The starting design is a 69-residue minibinder that lays two helices and an N-terminal loop against an acetyltransferase of the isoleucine patch superfamily from Bacillota.

Target sequence: MKRILRYIIALFSIGTYKSVYNSIKLFPDVFYKLPVRIFGKSLFKYNKSSQIIIKDRLYIGSHITELSNKKTRVIIRGNSYLIIDGRVDIGPGVNIIVNDNAKLYIGDKTYIAADSKIYSSKSIHIGNNCALSWGLNIIDSDFHILSYCDREHEMTSPIYIEDNVWIGCNVTILKGVRIGDGAVIGAGSVVTRDIPSNCVAVGNPAKVVHENIKWVL

Starting binder sequence: SRYLRDLPEEQRRFLRYLRRRYIRAAYRLARRVAARGGDGGEAAGARLFRRLLDLWDFFEEQVAWELAQ

In silico complex, binder last:
Amino acid sequence: MKRILRYIIALFSIGTYKSVYNSIKLFPDVFYKLPVRIFGKSLFKYNKSSQIIIKDRLYIGSHITELSNKKTRVIIRGNSYLIIDGRVDIGPGVNIIVNDNAKLYIGDKTYIAADSKIYSSKSIHIGNNCALSWGLNIIDSDFHILSYCDREHEMTSPIYIEDNVWIGCNVTILKGVRIGDGAVIGAGSVVTRDIPSNCVAVGNPAKVVHENIKWVL
Amino acid sequence: SRYLRDLPEEQRRFLRYLRRRYIRAAYRLARRVAARGGDGGEAAGARLFRRLLDLWDFFEEQVAWELAQ
């Protein structure tokens, strides 16, 4: 008796409401597929001038972990793009900002675990089948202009993470980095330069320590 | 739903029971739509059934997540 009431209350949660509301608002022709799925008090905010494409499903704040129970924030600013090219899972405590005029692309079957930060000020691409562990910092901007040697260095530069990449926990990926297909980045690394396909890189700065590797989800 | 693994067995069992009852009702509704639809009725019924299954998956995910909190 009390058991059924608890299930009814859970069904009418704020997460259920946000999921339905945003699915209707963004994707009225296919809202019944619930392409937007929000859990708990996580936030999905977007400017009306943004363009949001979800080909299958986007889960926001979706998994349960003792590592974090914080709400996730996904904020899409003006004249920007969010492209979810399949099914993507975003864990709790994640902060994603796609700044004005910026782009964020995330491929099919990729997940982003708890407490990660992704800040796109130009373009961040994350491919298919990527395993992004907790506590990441993926930032394509210095936020300030740096000058030396009579040069003004570019404040933003795109980040490109190819398919089948495994990024260990607490990794930082800086502007302009390309991480090749099938690469593995060891926990705690700081990636400042491109990482080749099918290798393991570790350290600060990250360096290749194994080549011709294969990993499995 | 992956959240079911995080629930006590009694809650998992109850959700599976509710799922079975829901699917039976959804199938019966889809069959009524198919019967009424003339040309294309079978296709309309099949589409409805798939949509009702997707809807259950969504609600199960939300309920399981909330119960695990």

The binder's second helix provides most of the interface. Its F58 lies among target T16, S19, V20, L34 and R37, its E61 pairs with target R37, and its last turns run along the target's N-terminal helix. The binder's first helix meets target R3, I4 and Y7, while its loop reaches target F39, S62 to I64 and D89. All structures and effects described here are computed, coming from comparisons of predicted complexes and not from measurement. Each round is made on the running best and judged against it.

The first round makes the replacement Q62M, and predicted affinity rises. The glutamine hydrogen-bonds to the side chain of target T16 and the backbone of target T16 and I38. Methionine gives up these bonds, stays against target T16 and F39, and adds contact with G15. A flexible nonpolar chain may suit this spot better than an amide that must shed water to make its bonds. Q62M enters the running best.

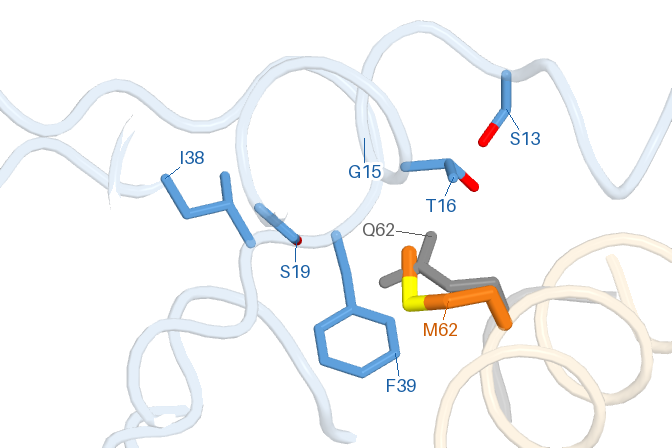
Q62M with target G15, T16, I38 and F39, showing the old side chain in gray, the new one in orange and target residues in blue. Throughout, dashed lines are the polar contacts of just the one model drawn; the text counts only contacts that most of the models share.

With V63Y/L67S, the design is far less likely to bind, by the model, and can no longer be placed reliably on the target. In the running best, V63 rests against target A10 and L11, and L67 against target R6, Y7 and A10. Tyrosine may be too bulky for the first site and serine too small and polar for the second, though the round cannot separate these effects. Both are discarded.

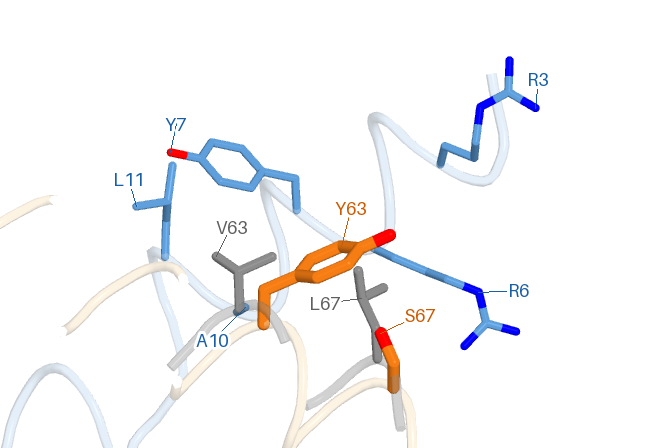
V63Y/L67S beside target R6, Y7, A10 and L11.

R2Q/E61D leaves predicted affinity about where it was. Glutamine at binder position 2 exchanges the salt bridge with target D89 for a hydrogen bond, losing contact with target Y59 but also removing a positive charge near target R87. The shorter D61 no longer reaches target F39, yet retains the salt bridge to target R37 and the hydrogen bond to target Y59. The survival of the main polar partnerships may explain the tolerance. The running best is unchanged.

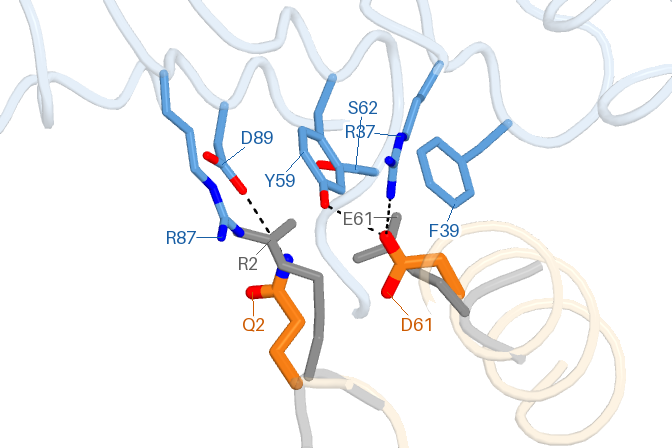
R2Q/E61D with target R37, F39, Y59, R87 and D89.

F58L/M62L is predicted to impair binding severely, leaving no dependable bound arrangement. These binder positions are a helical turn apart and together cover the target surface from G15 and T16 to L34, R37 and F39. Leucine is nonpolar too, but lacks the breadth of a ring and the reach of methionine, which suggests that shape matters at one or both sites. The pair is dropped.

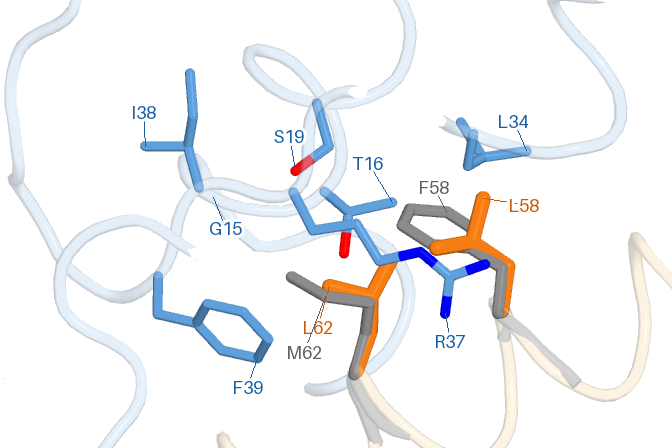
F58L/M62L laid onto the earlier design's pose, with target G15, T16, S19, L34, R37 and F39.

The replacement R51Q makes no appreciable difference to predicted binding. Arginine and glutamine both lie against target Y32, so this contact appears not to need a positive charge. The running best keeps R51.

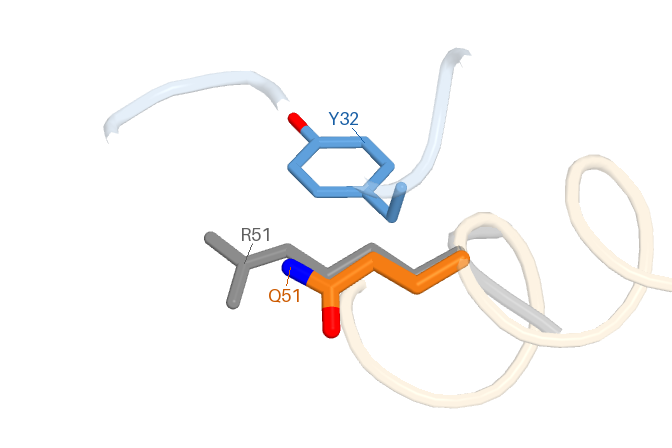
R51Q next to target Y32.

Y3F/D54H gives a better predicted binder. Without the hydroxyl, binder F3 loses a hydrogen bond to the backbone of target S62 and the contact with target I64, but remains against target F39 and S62. H54 touches target Y32 and K33, as the aspartate did. A less polar ring beside target F39 could help, as could a histidine ring beside target Y32, but the contacts do not settle which. Both replacements are carried forward.

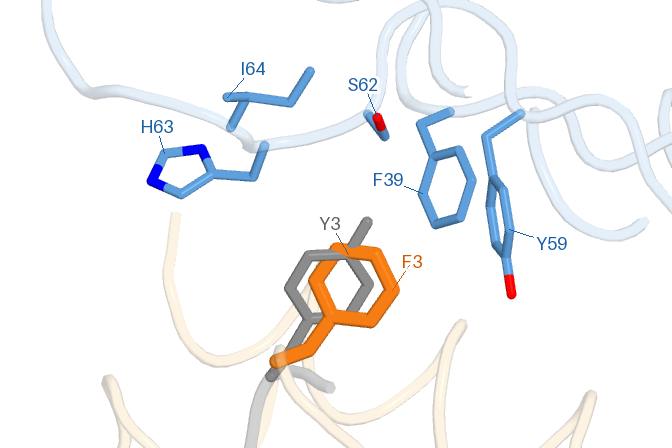
Y3F with target F39, Y59, S62, H63 and I64.

Predicted affinity falls with L55M/E66F. Binder L55 only grazes target Y32 and L34, whereas methionine makes firmer contact with Y32. At binder position 66, phenylalanine lies against target I9 and A10, but the glutamate's hydrogen bond to target S13 disappears. That lost bond is a plausible cost, although L55M may also contribute. Neither replacement is kept.

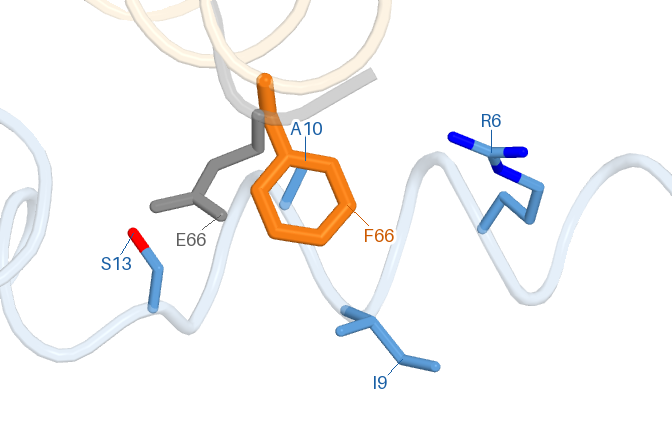
E66F with target R6, I9, A10 and S13.

F58M/E61M yields a much poorer predicted binder, for which no trustworthy complex emerges. The pair removes both the broad ring at binder position 58 and the carboxylate that engages target R37 and Y59. Methionine can reproduce neither a flat aromatic face nor a salt bridge, so either loss could be responsible. The running best stands.

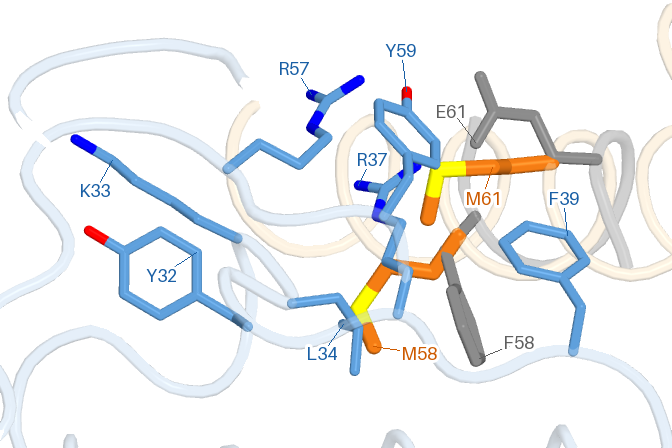
F58M/E61M laid onto the earlier design's pose, with target L34, R37, F39, R57 and Y59.

After F14A/H54L, the design is less likely to bind, by the model. Binder F14 spans target R3, I4 and Y7, of which alanine reaches only Y7. Leucine at binder position 54 keeps target Y32 but loses K33. Elsewhere, the salt bridges from binder D57 to target R37 and R57 disappear. The thinner coverage and the lost charge pairs may both matter, and the variant is set aside.

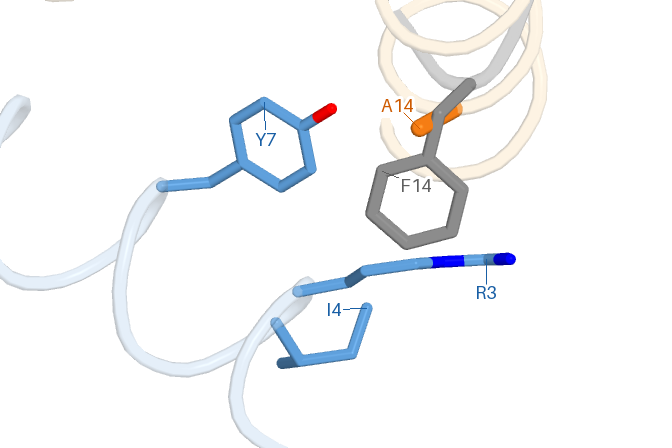
F14A with target R3, I4 and Y7.

Predicted binding is essentially unchanged by Q11K. The binder's glutamine only brushes target R6 and Y7, and lysine brings a positive charge close to R6. Any repulsion seems to cost little, perhaps because a flexible side chain at the rim of the interface can remain solvated. Q11 stays.

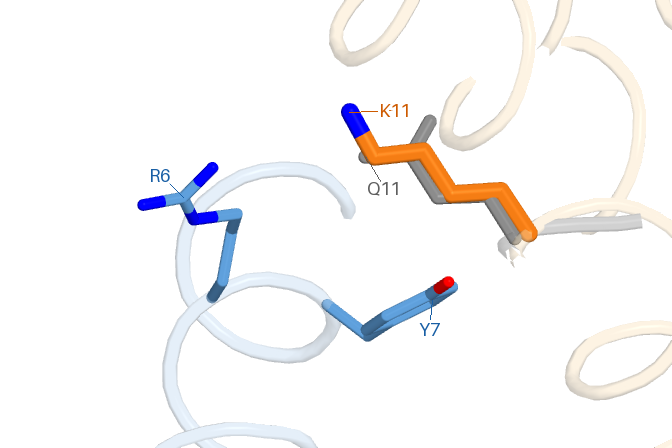
Q11K near target R6 and Y7.

R2E, made alone, lowers predicted affinity. The binder's arginine pairs with target D89 while sitting near the like charge of target R87. Glutamate reverses this, pairing with R87 and sitting near D89. The arrangements look symmetrical, but the result suggests that avoiding repulsion from D89 matters more than pairing with R87. Binder D57 also loses its bridge to target R57, so part of the effect may be indirect. The replacement is not adopted.

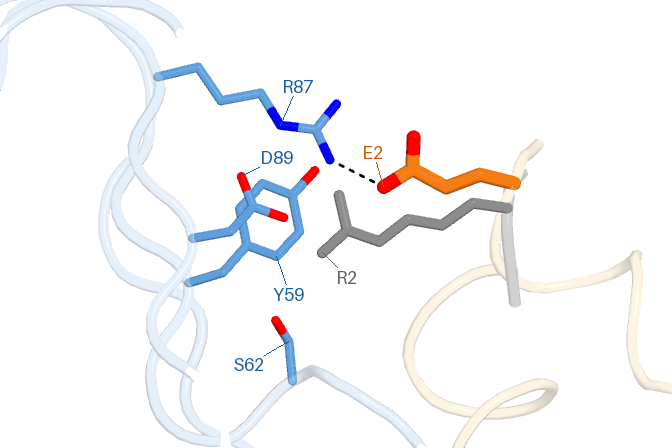
R2E with target Y59, S62, R87 and D89.

R2E/R51I is also a poorer predicted binder than the running best. E2 again bridges to target R87 close to D89, and I51 preserves the arginine's contact with target Y32. Among shifts elsewhere, binder F58 loses target V20 and binder F59 loses target L11. Since R2E is unfavorable by itself, it could account for the decline without any harm from isoleucine. Both are left behind.

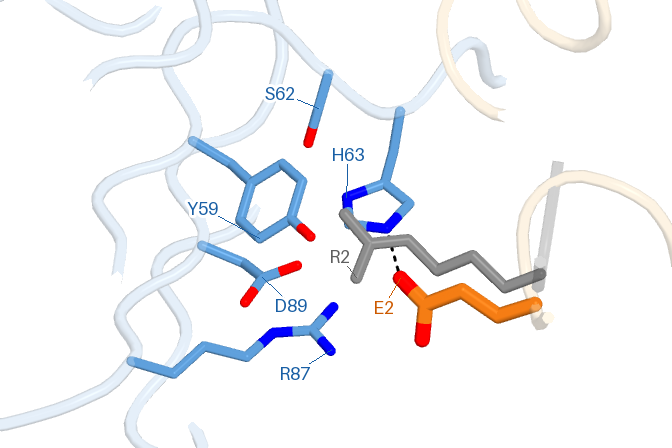
R2E, from the R2E/R51I variant, with target Y59, H63, R87 and D89.

With D57Y/Q69Y, predicted affinity falls sharply. Binder D57 forms salt bridges with target R37 and R57, whereas tyrosine finds no lasting partner there. The binder's terminal residue 69 makes no persistent contact as either glutamine or tyrosine. The likelier cause is therefore the removal of an acid from the arginine pair, though it is not tested alone. The running best is retained.

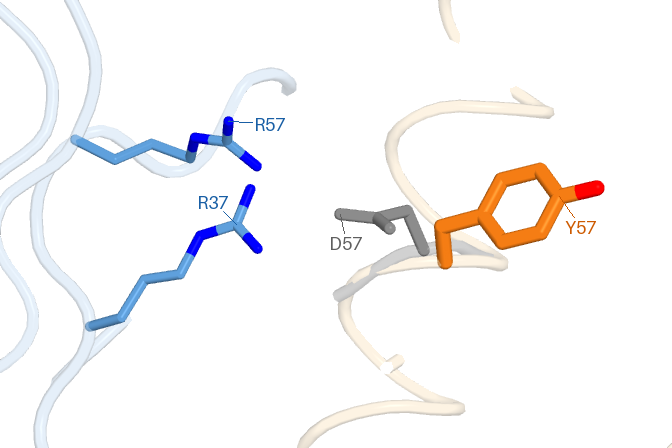
D57Y beside target R37 and R57.

E10A/F14Y is predicted to improve binding. Binder E10, which began in a salt bridge with target R3, by now only skims it, and alanine makes no sustained contact. Y14 covers target R3, I4 and Y7 just as phenylalanine did, while nearby binder L18 gains contact with target Y7. The first helix may settle a little differently, but the contacts offer no clear explanation or way to divide the credit. Both replacements join the running best.

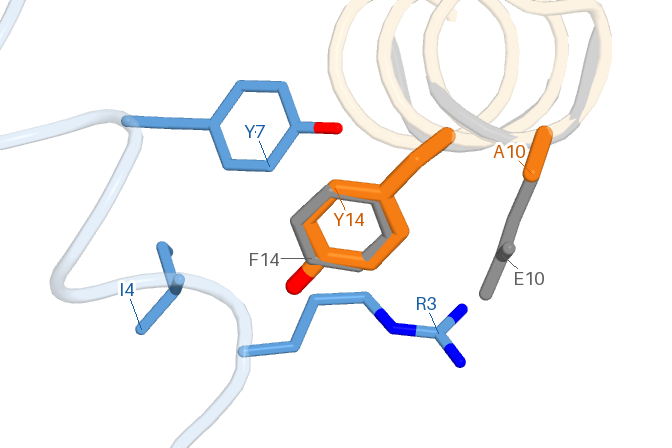
E10A/F14Y with target R3, I4 and Y7.

L18N/E61K makes the design much less likely to bind, by the model, and its position on the target becomes uncertain. Asparagine puts a polar group where binder L18 meets target Y7. Lysine puts a positive charge where binder E61 now bridges target R37 and R57 and hydrogen-bonds to target Y59. Repulsion from those arginines is a reasonable suspect, although L18N may share the blame. The pair is rejected.

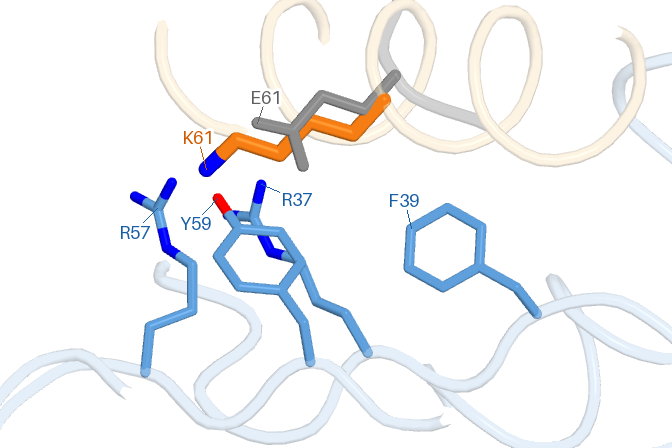
E61K laid onto the earlier design's pose, with target R37, F39, R57 and Y59.

A large fall in predicted affinity follows R2D/E61L, again with no reliable placement of the binder. Aspartate introduces an acid where R2 paired with target D89, and leucine cannot maintain the polar bonds of E61 to target R37, R57 and Y59. Both changes echo earlier unfavorable variants, and the result suggests that losing the acid at position 61 may be costly even without a charge reversal. Neither is carried forward.

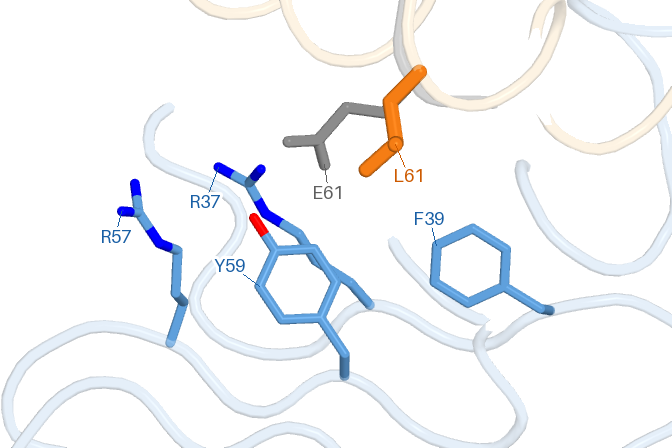
E61L with target R37, F39, R57 and Y59.

R2K leaves the design about as likely to bind as before, by the model. Lysine preserves the salt bridge with target D89 and no longer sits close to target R87. Taken with the glutamine and glutamate variants, this suggests that binder position 2 accepts a basic or neutral polar partner for D89 more readily than an acid. R2 remains in place.

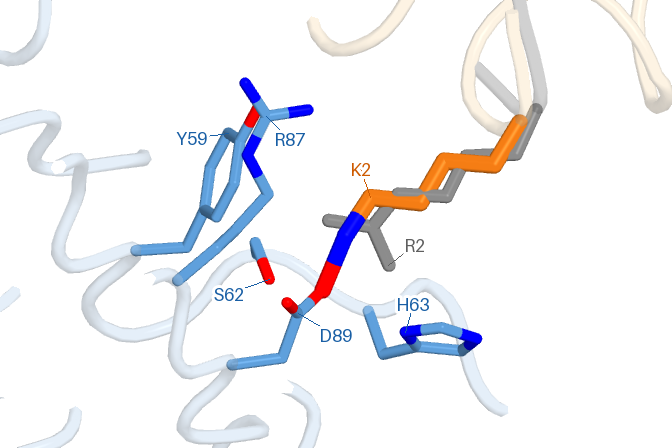
R2K with target Y59, H63, R87 and D89.

L15Y/L18I is predicted to weaken binding greatly, and no convincing complex is obtained. Both binder leucines lie against target Y7. Tyrosine adds considerable bulk, while isoleucine branches close to the backbone, so either could disturb the fit against that ring or the binder's own helical packing. The variant is discarded.

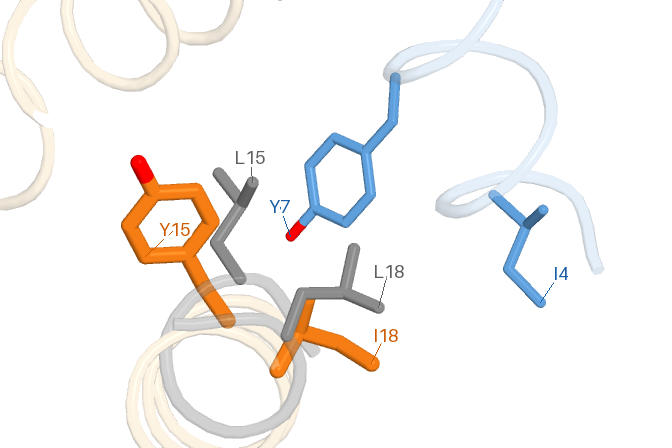
L15Y/L18I with target I4 and Y7.

The best design overall is the one reached in the fourteenth round, carrying Y3F/E10A/F14Y/D54H/Q62M. It is a far better predicted binder than the starting design, and its interface is modelled with confidence.

Final binder sequence: SRFLRDLPEAQRRYLRYLRRRYIRAAYRLARRVAARGGDGGEAAGARLFRRLLHLWDFFEEMVAWELAQ

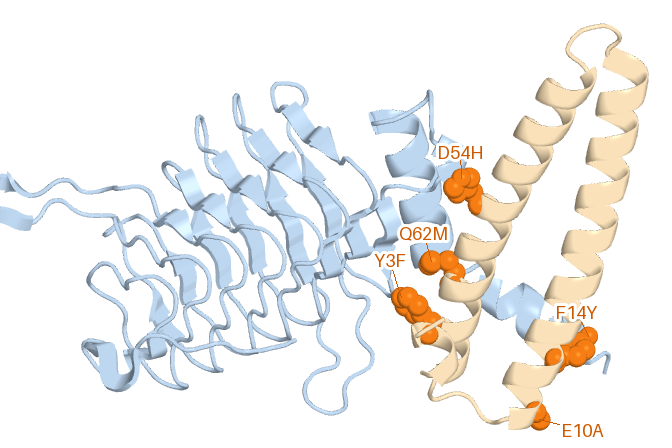
The whole final complex, with the target in pale blue, the binder in pale orange and the side chains that differ from the start as orange spheres.

For this target, the predictions favor a second helix that combines a closely fitted nonpolar face with an acidic flank. The face has an aromatic ring at binder position 58 and methionine at 62, over the target surface around T16 and F39, with V63 and L67 against the target's N-terminal helix. Binder F59 and W65 extend this face but were never varied. The flank needs acids at binder positions 57 and 61 to meet target R37 and R57, with aspartate appearing acceptable at 61, and a hydrogen-bonding residue at 66 seems suited to target S13.

Around this core, the predictions favor phenylalanine at binder position 3 together with histidine at 54, and tyrosine at 14 together with alanine at 10, while keeping leucines at 15 and 18 against target Y7. Binder positions 11 and 51 appear more permissive, and position 2 takes a basic or neutral polar side chain facing target D89. Most of these preferences rest on paired replacements, so they are less certain for single positions. The changes the predictions advise against are an acid at binder position 2, the loss of an acid facing the target's arginine pair, a smaller residue in place of the ring at 14 or 58, and altered bulk or branching where the binder's leucines and valine already fit the target's helix.